# Side-chain swaps in a nanobody against HPr

A leucine juts from a helix of HPr, the bacterial phosphocarrier protein, and several side chains of the starting nanobody gather around it. The structures and binding effects described here all come from computation, not measurement.

Target sequence: MTQETLTIENKTGIHARPASIFVQTATKFKSKIQLQAKGKTIDAKSILMIMSMGLVKGTEVTIIADGPDEAEAVKALKDLIDSKFGEE

Starting nanobody: EVQLLESGGGLVQPGGSLRLSCAASGFTIRDSVMSWVRQAPGKGPEWVSGINGGSSKPYYARSVKGRFTISRDNSKNTLYLQMNSLRAEDTAVYYCAREPTFDDEKEDRPFGDYRGQGTLVTVSS

Predicted structure:
Amino acid sequence: MTQETLTIENKTGIHARPASIFVQTATKFKSKIQLQAKGKTIDAKSILMIMSMGLVKGTEVTIIADGPDEAEAVKALKDLIDSKFGEE
Amino acid sequence: EVQLLESGGGLVQPGGSLRLSCAASGFTIRDSVMSWVRQAPGKGPEWVSGINGGSSKPYYARSVKGRFTISRDNSKNTLYLQMNSLRAEDTAVYYCAREPTFDDEKEDRPFGDYRGQGTLVTVSS
């Protein structure tokens, strides 16, 4: 199991476009991937669960991966959040 | 066995309207997270809209919010997408999808399981 904690820096938060990119990336990996924020833990491969969390700029999130490619999954998803999904 | 059958597509002019249907069998849409996903020629899948099970709270991509309305009829086990003010960029094959459960280990497509043939929407002058 591998996890990383980081902060949402996108100006407008995680709306449908960033959420879609996140899910597309997460779905490439075989590991079970969870996203933890605001006292909730959800399936990181579910776009509706991510949308329902209301992840705004400044929200602290933890990416949790457990499986054969867990390290690669966490790195890829961390890189997306750090790059702000190509947004401001 | 889970089956999804999309219908209601067609050729329309910009500004026109279409209503897509997705008849579901093998599961109950009331309890499922359902989405519409579209794929334009030569492009990857794009999530369009989704609706939570139980609560029926809808969600929309920014590009369609205000123009599209997702709904379902639990008595007919059918999902709908009302598309108004259609634009050329809405041209795509539209699929309905059931999002996998948290414990589902086999996910080879984003945005859920879309097994149907889809329904083609063409918006052209």

Numbering runs sequentially along each chain, not by an antibody scheme, and that leucine is HPr's L48. Every swap is in the nanobody, and each variant is compared with the baseline, the best design so far.

## Y59K

Y59, in the nanobody's CDR2 loop, rests against HPr's L48, M51 and S52. Does a lysine here improve predicted binding?

Result: No, it makes it far worse. The variant has no reliable docked position. A likely reason is that a flexible, charged side chain is poor cover for a largely nonpolar patch.

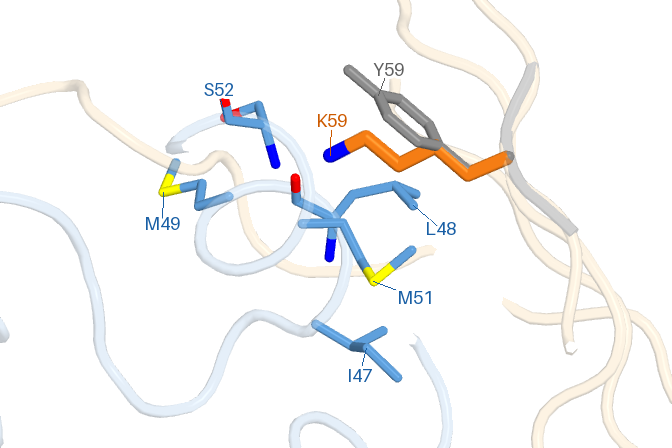
Y59K on the earlier pose, with the old side chain gray, the new one orange and target residues, including L48, M51 and S52, blue. Each close-up shows one of several predicted models, with close polar atoms joined by dashes; some don't hold up in repeat predictions, and the text doesn't count them.

## E107Y/F111L

In CDR3, E107 grazes HPr's T27, while F111 lies against its S20, V23, Q24 and I47. Is this variant worth pursuing for binding?

Result: No, it is predicted to bind far worse, and no clear placement emerges. Leucine may underfill the space held by the ring, though either swap could be responsible.

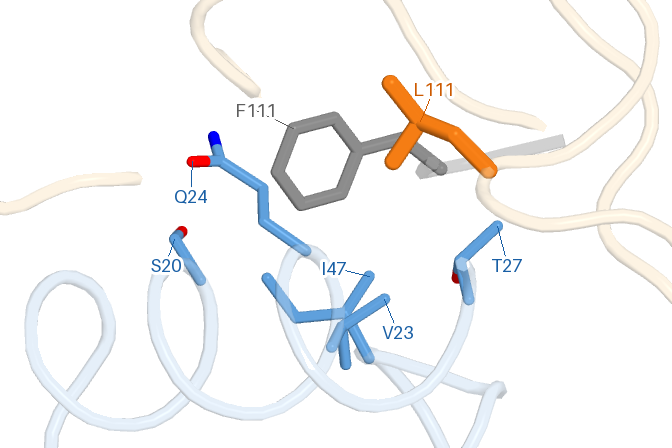
F111L on the earlier pose, near target S20, V23, Q24 and I47.

## S35T/N52I

S35 in CDR1 and N52 in CDR2 each just brush HPr's L48. Is modelled binding up, down or flat with threonine and isoleucine in their places?

Result: Up, and both swaps enter the baseline. I52 presses on target L48 and M49, while T35 remains marginal. The binder's W47 gains target M51 and its E99 hydrogen-bonds to the backbone of target I47, though its F102 loses target I42. Better nonpolar cover for the leucine plausibly helps, but neither swap is tested alone.

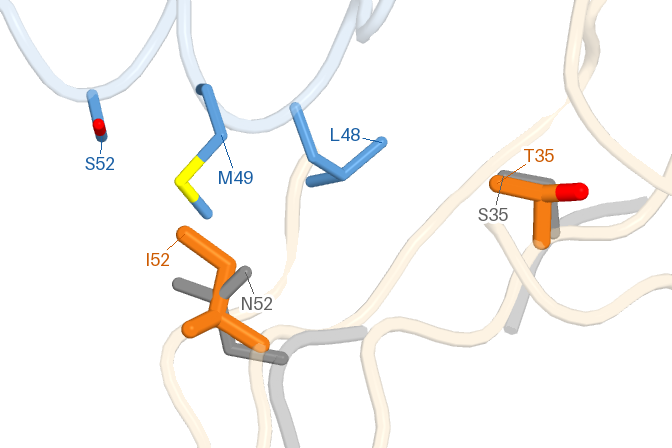
N52I and S35T beside target L48, M49 and S52.

## Y59R

Arginine replaces the tyrosine lying across HPr's L48, M51 and S52. Does that help or harm predicted binding?

Result: It harms it greatly, leaving no dependable complex. Arginine has a flat end group yet fares like lysine, suggesting that positive charge suits this patch poorly.

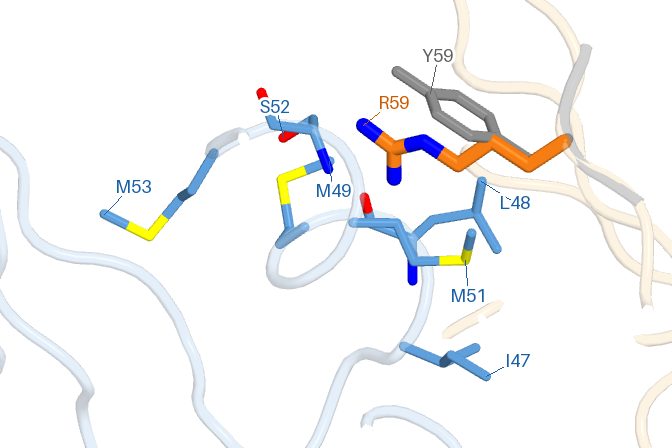
Y59R on the earlier pose, near target L48, M51 and S52.

## E99V/F111H

E99, in CDR3, hydrogen-bonds to HPr's S46 and I47 backbone and touches its L48. F111 covers target S20, V23, Q24 and I47. Do these swaps make a better binder?

Result: No, a far worse one is predicted, with no settled pose. Valine cannot make the glutamate's hydrogen bonds, and histidine is more polar than phenylalanine, so both may contribute.

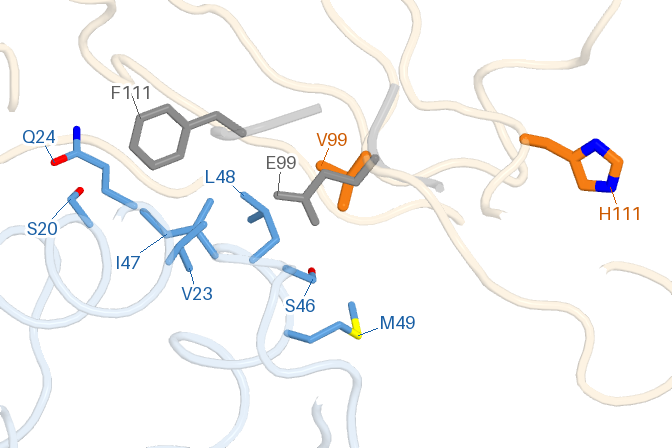
E99V and F111H on the earlier pose, near target S20, V23, Q24, S46 and I47.

## E99Y

Here the only change is to the glutamate that bonds with HPr's S46 and I47 backbone. Is the tyrosine variant worth pursuing?

Result: No, its computed binding is far worse, and it cannot be placed with confidence. Tyrosine can form hydrogen bonds, but its bulky ring probably cannot put the hydroxyl where the carboxylate sits.

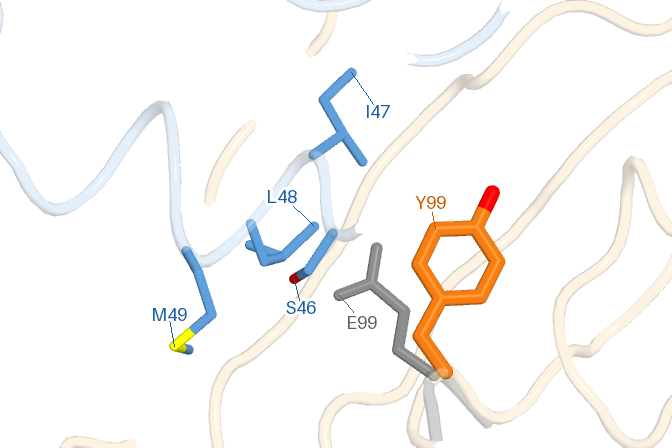
E99Y on the earlier pose, near target S46, I47 and L48.

## I52W/F111L

I52, against HPr's L48 and M49, grows larger, while F111, against its S20, V23, Q24 and I47, shrinks. Is predicted binding up, down or flat?

Result: Down, by a long way. No trustworthy pose remains. Tryptophan might crowd the target leucine, but F111L also appears in an earlier poor variant, so the blame cannot be divided.

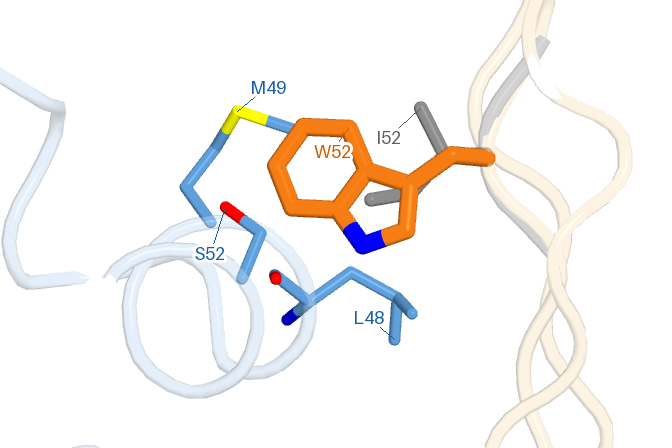
I52W on the earlier pose, near target L48, M49 and S52.

## G50R/E99D

G50, in CDR2, scarcely meets HPr's L48, and E99 bonds to its S46 and I47 backbone. Do arginine and aspartate help or harm?

Result: They severely harm modelled binding, and the docking becomes uncertain. Arginine may not fit where glycine does, and aspartate, though still acidic, may be too short to reach the glutamate's partners.

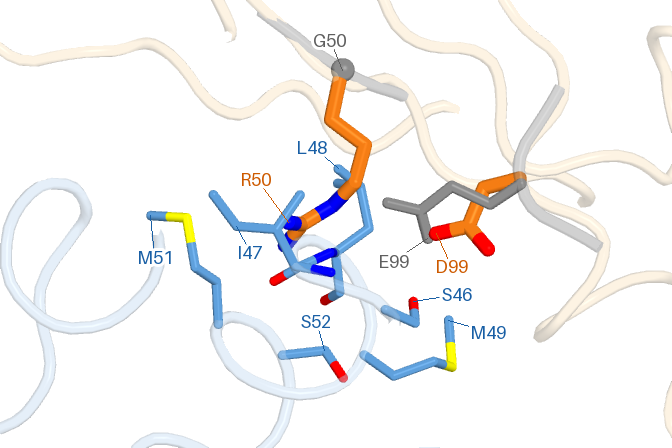
E99D and G50R on the earlier pose, near target S46, I47 and L48.

## P110S

P110, in CDR3, leans on HPr's Q24. Does serine here make the nanobody a better binder?

Result: No, the prediction is for a far worse one, without a convincing pose. The lost contact seems too modest to explain this. Proline restricts the backbone, so it may also hold the neighbouring F111 in place.

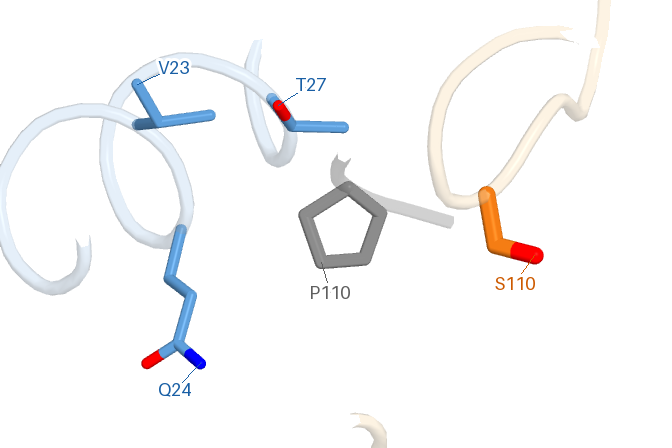
P110S on the earlier pose, near target V23, Q24 and T27.

## G50L/Y59V

G50 sits at the edge of contact with HPr's L48, and Y59 spans its L48, M51 and S52. Is a variant with nonpolar replacements at both worth pursuing?

Result: No, it is expected to bind far worse and finds no firm placement. Shape probably matters as well as greasiness: leucine adds bulk where there may be no room, and valine lacks tyrosine's reach.

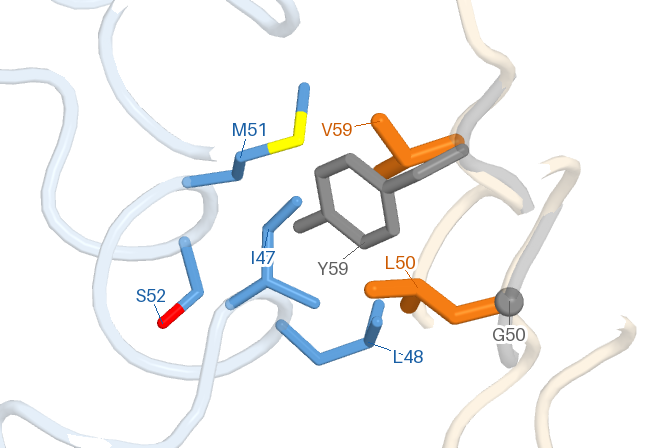
Y59V and G50L on the earlier pose, near target L48, M51 and S52.

## V33N

V33, in CDR1, touches HPr's L48. Does the more polar asparagine send predicted binding up or down, or leave it flat?

Result: Up, so V33N joins the baseline. N33 still touches target L48, and the binder's T35 now does too. However, I52 loses target M49, and the framework's P45 loses its backbone hydrogen bond to target Q24. The leucine may seat a little differently, but these contacts do not clearly explain the gain.

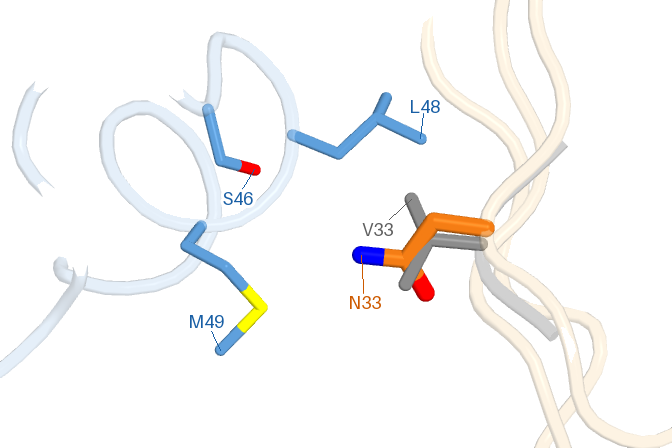
V33N beside target S46, L48 and M49.

## G50D/P110N

G50 lies just within reach of HPr's L48, and P110 rests on its Q24. Do these polar replacements help or harm computed binding?

Result: They harm it badly, and the nanobody docks differently. D50 hydrogen-bonds to target H15 and the backbone of target A16, while N110 only skims target S52. These new bonds belong to another arrangement and apparently do not make up for losing the original one.

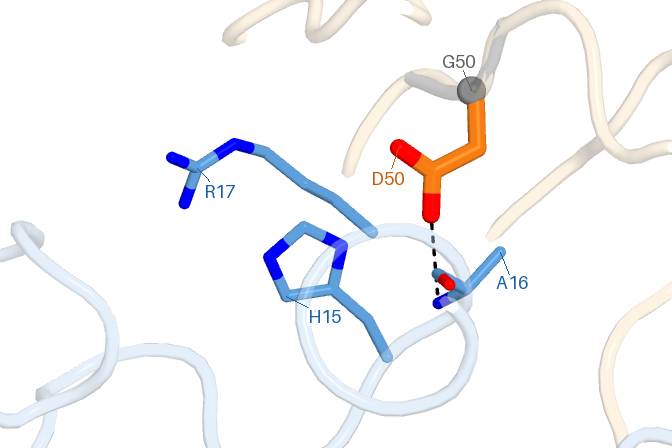
G50D near target H15, A16 and R17, with the old binder laid onto the new pose.

## F102N

F102, in CDR3, contacts HPr's K32, Q34, D43 and, less consistently, I42. Does asparagine make a better binder?

Result: No, predicted binding is about the same, and the baseline keeps F102. N102 makes no lasting contact with the target, which suggests that the ring adds little on this mostly polar surface.

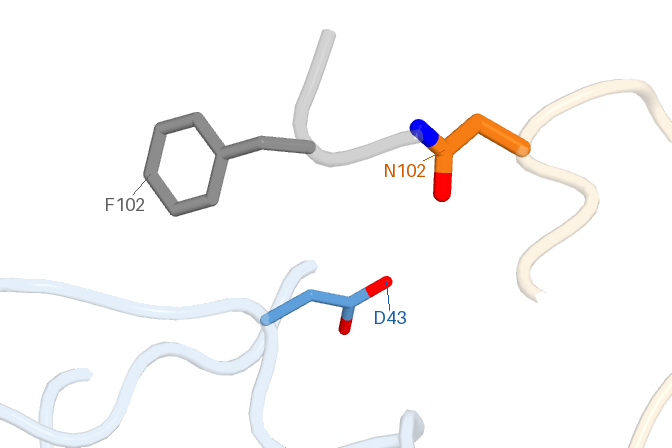
F102N near target D43, with the old binder laid onto the new pose.

## Y59L/R109L

Y59 covers HPr's L48, M51 and S52, while R109 in CDR3 grazes its T27. Is the double leucine variant worth pursuing?

Result: No, it is modelled to bind worse. L59 keeps target L48 and M51 but misses S52, and L109 still only grazes target T27. Leucine may be an incomplete substitute for the ring, although losing the arginine could also matter.

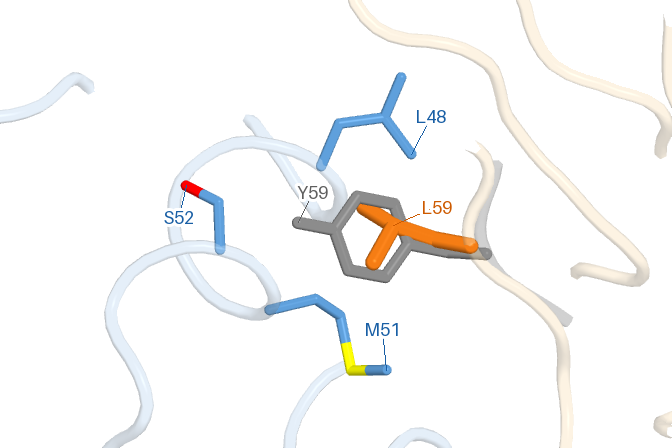
Y59L beside target L48, M51 and S52.

## T101A/F111L

In CDR3, T101 brushes HPr's D43, and F111 sits on its S20, V23, Q24 and I47. Is predicted binding up, down or flat with smaller residues at both?

Result: Down. A101 has no stable contact, and L111 retains only target S20 and I47. The binder's T35 also loses target L48, though its K106 gains a salt bridge to target D43 and its P110 reaches target V23. Every variant containing F111L has fallen behind, which points to a need for the ring, but that swap never occurs alone.

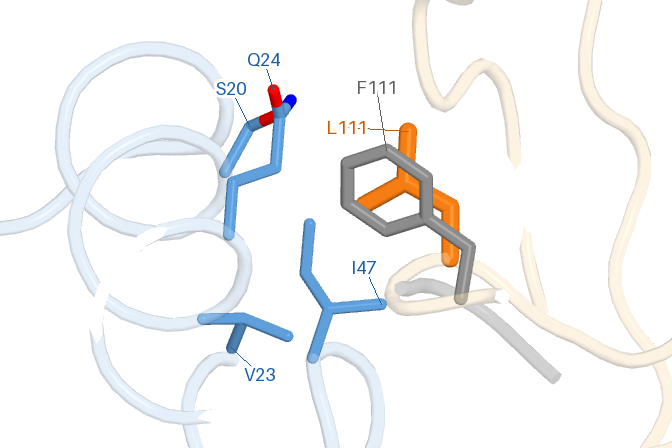
F111L beside target S20, V23, Q24 and I47.

## D103S/D108P

Two CDR3 aspartates change: D103 has no regular partner on HPr, and D108 hardly reaches its T27. Does replacing them help or harm?

Result: It helps predicted binding, and both swaps pass into the baseline. P108 settles against target T27, S103 stays out of contact, and the binder's F102 loses target Q34 and D43. Proline may stiffen the loop while adding contact, and shedding negative charge may also help, so the credit belongs to the pair.

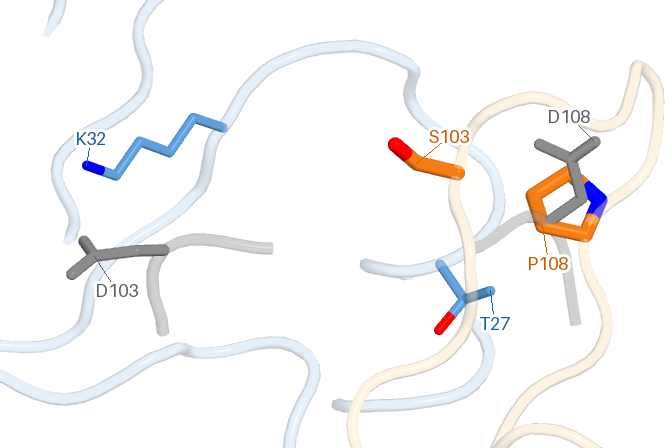
D108P and D103S with target T27 and K32.

## Y59I/E99F

Y59 lies on HPr's L48, M51 and S52, and E99 bonds to its S46 and I47 backbone. Do hydrophobic replacements make a better binder?

Result: No, a far worse one by prediction, with no credible pose. The likely costs are the glutamate's hydrogen bonds, which phenylalanine cannot supply, and the tyrosine's broad face.

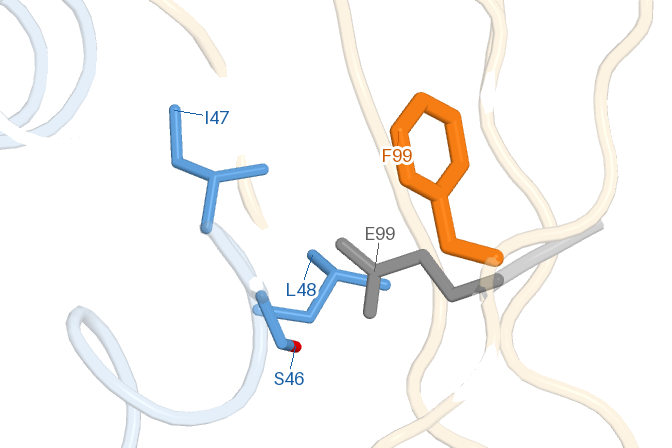
E99F on the earlier pose, near target S46, I47 and L48.

## T35G/E99Y

T35 and E99 both touch HPr's L48, and E99 also bonds to its S46 and I47 backbone. Is this variant worth pursuing?

Result: No, its predicted binding is far worse. G35 loses contact, and Y99 touches target L48 without either hydrogen bond. The interface shifts: N33 leaves target L48, F111 leaves target V23, I52 reaches target S52, and P110 trades target Q24 for a backbone hydrogen bond with target I47. E99Y is very damaging alone, so it probably accounts for much of the loss.

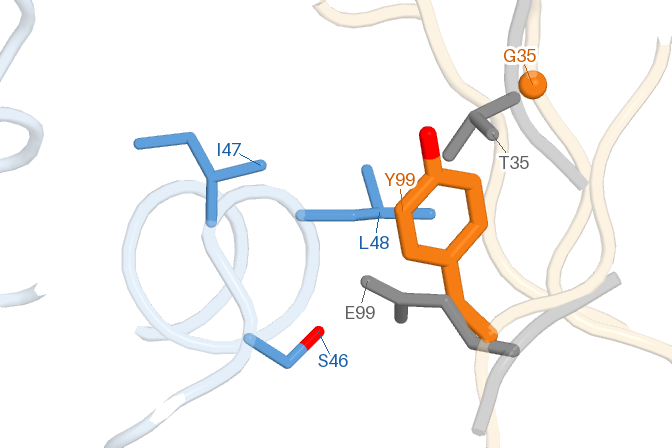
E99Y and T35G near target S46, I47 and L48, with the old binder laid onto the new pose.

## Y59F/R109T

Y59, against HPr's L48, M51 and S52, gives up its hydroxyl, and R109, which skims target T27, becomes threonine. Is computed binding up, down or flat?

Result: Down. F59 and T109 keep the same contacts, and the binder's F102 gains target K32 and D43, so contacts do not explain the drop. The hydroxyl, the arginine or both may matter.

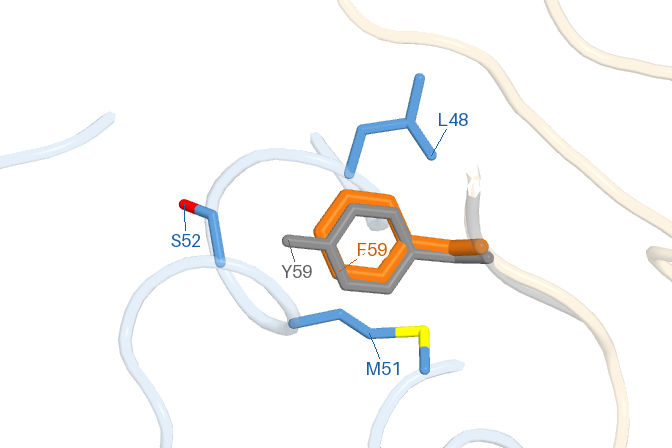
Y59F beside target L48, M51 and S52.

## The best design

The best design carries V33N/S35T/N52I/D103S/D108P. It is predicted to bind far better than the starting nanobody, and its interface is modelled with confidence.

Final sequence: EVQLLESGGGLVQPGGSLRLSCAASGFTIRDSNMTWVRQAPGKGPEWVSGIIGGSSKPYYARSVKGRFTISRDNSKNTLYLQMNSLRAEDTAVYYCAREPTFSDEKEPRPFGDYRGQGTLVTVSS

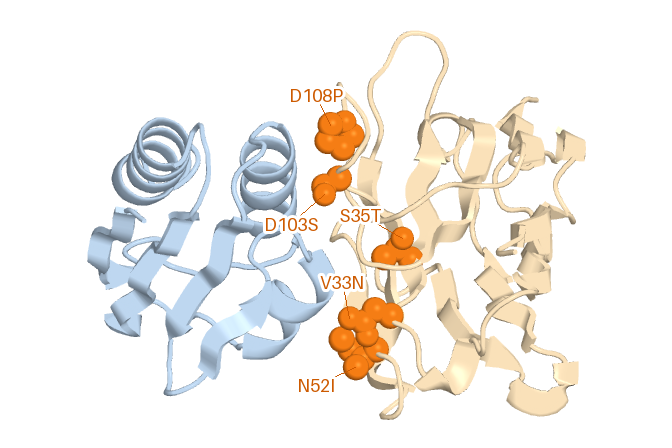
The final complex, with HPr pale blue, the nanobody pale orange and side chains that differ from the start as orange spheres.

## What does HPr want from a binder?

The predictions favor a close-fitting collar around HPr's L48, built from the nanobody's N33, T35, I52 and Y59. Beside it they favor glutamate at binder position 99, with the reach to hydrogen-bond to target S46 and the I47 backbone. The framework contributes too, with W47 on target A16 and I47, and the P45 backbone bonded again to target Q24.

Along the target helix bearing S20, V23, Q24 and T27, the preferred binder offers the ring of F111 and prolines at 108 and 110. Its F102, by contrast, appears dispensable.

The clearest things to avoid in the binder, judging by single swaps, are positive charge at 59, tyrosine at 99 and serine at 110. With less certainty, the paired swaps argue for keeping G50 small, I52 moderate in size, and Y59, E99, R109 and F111 as they are.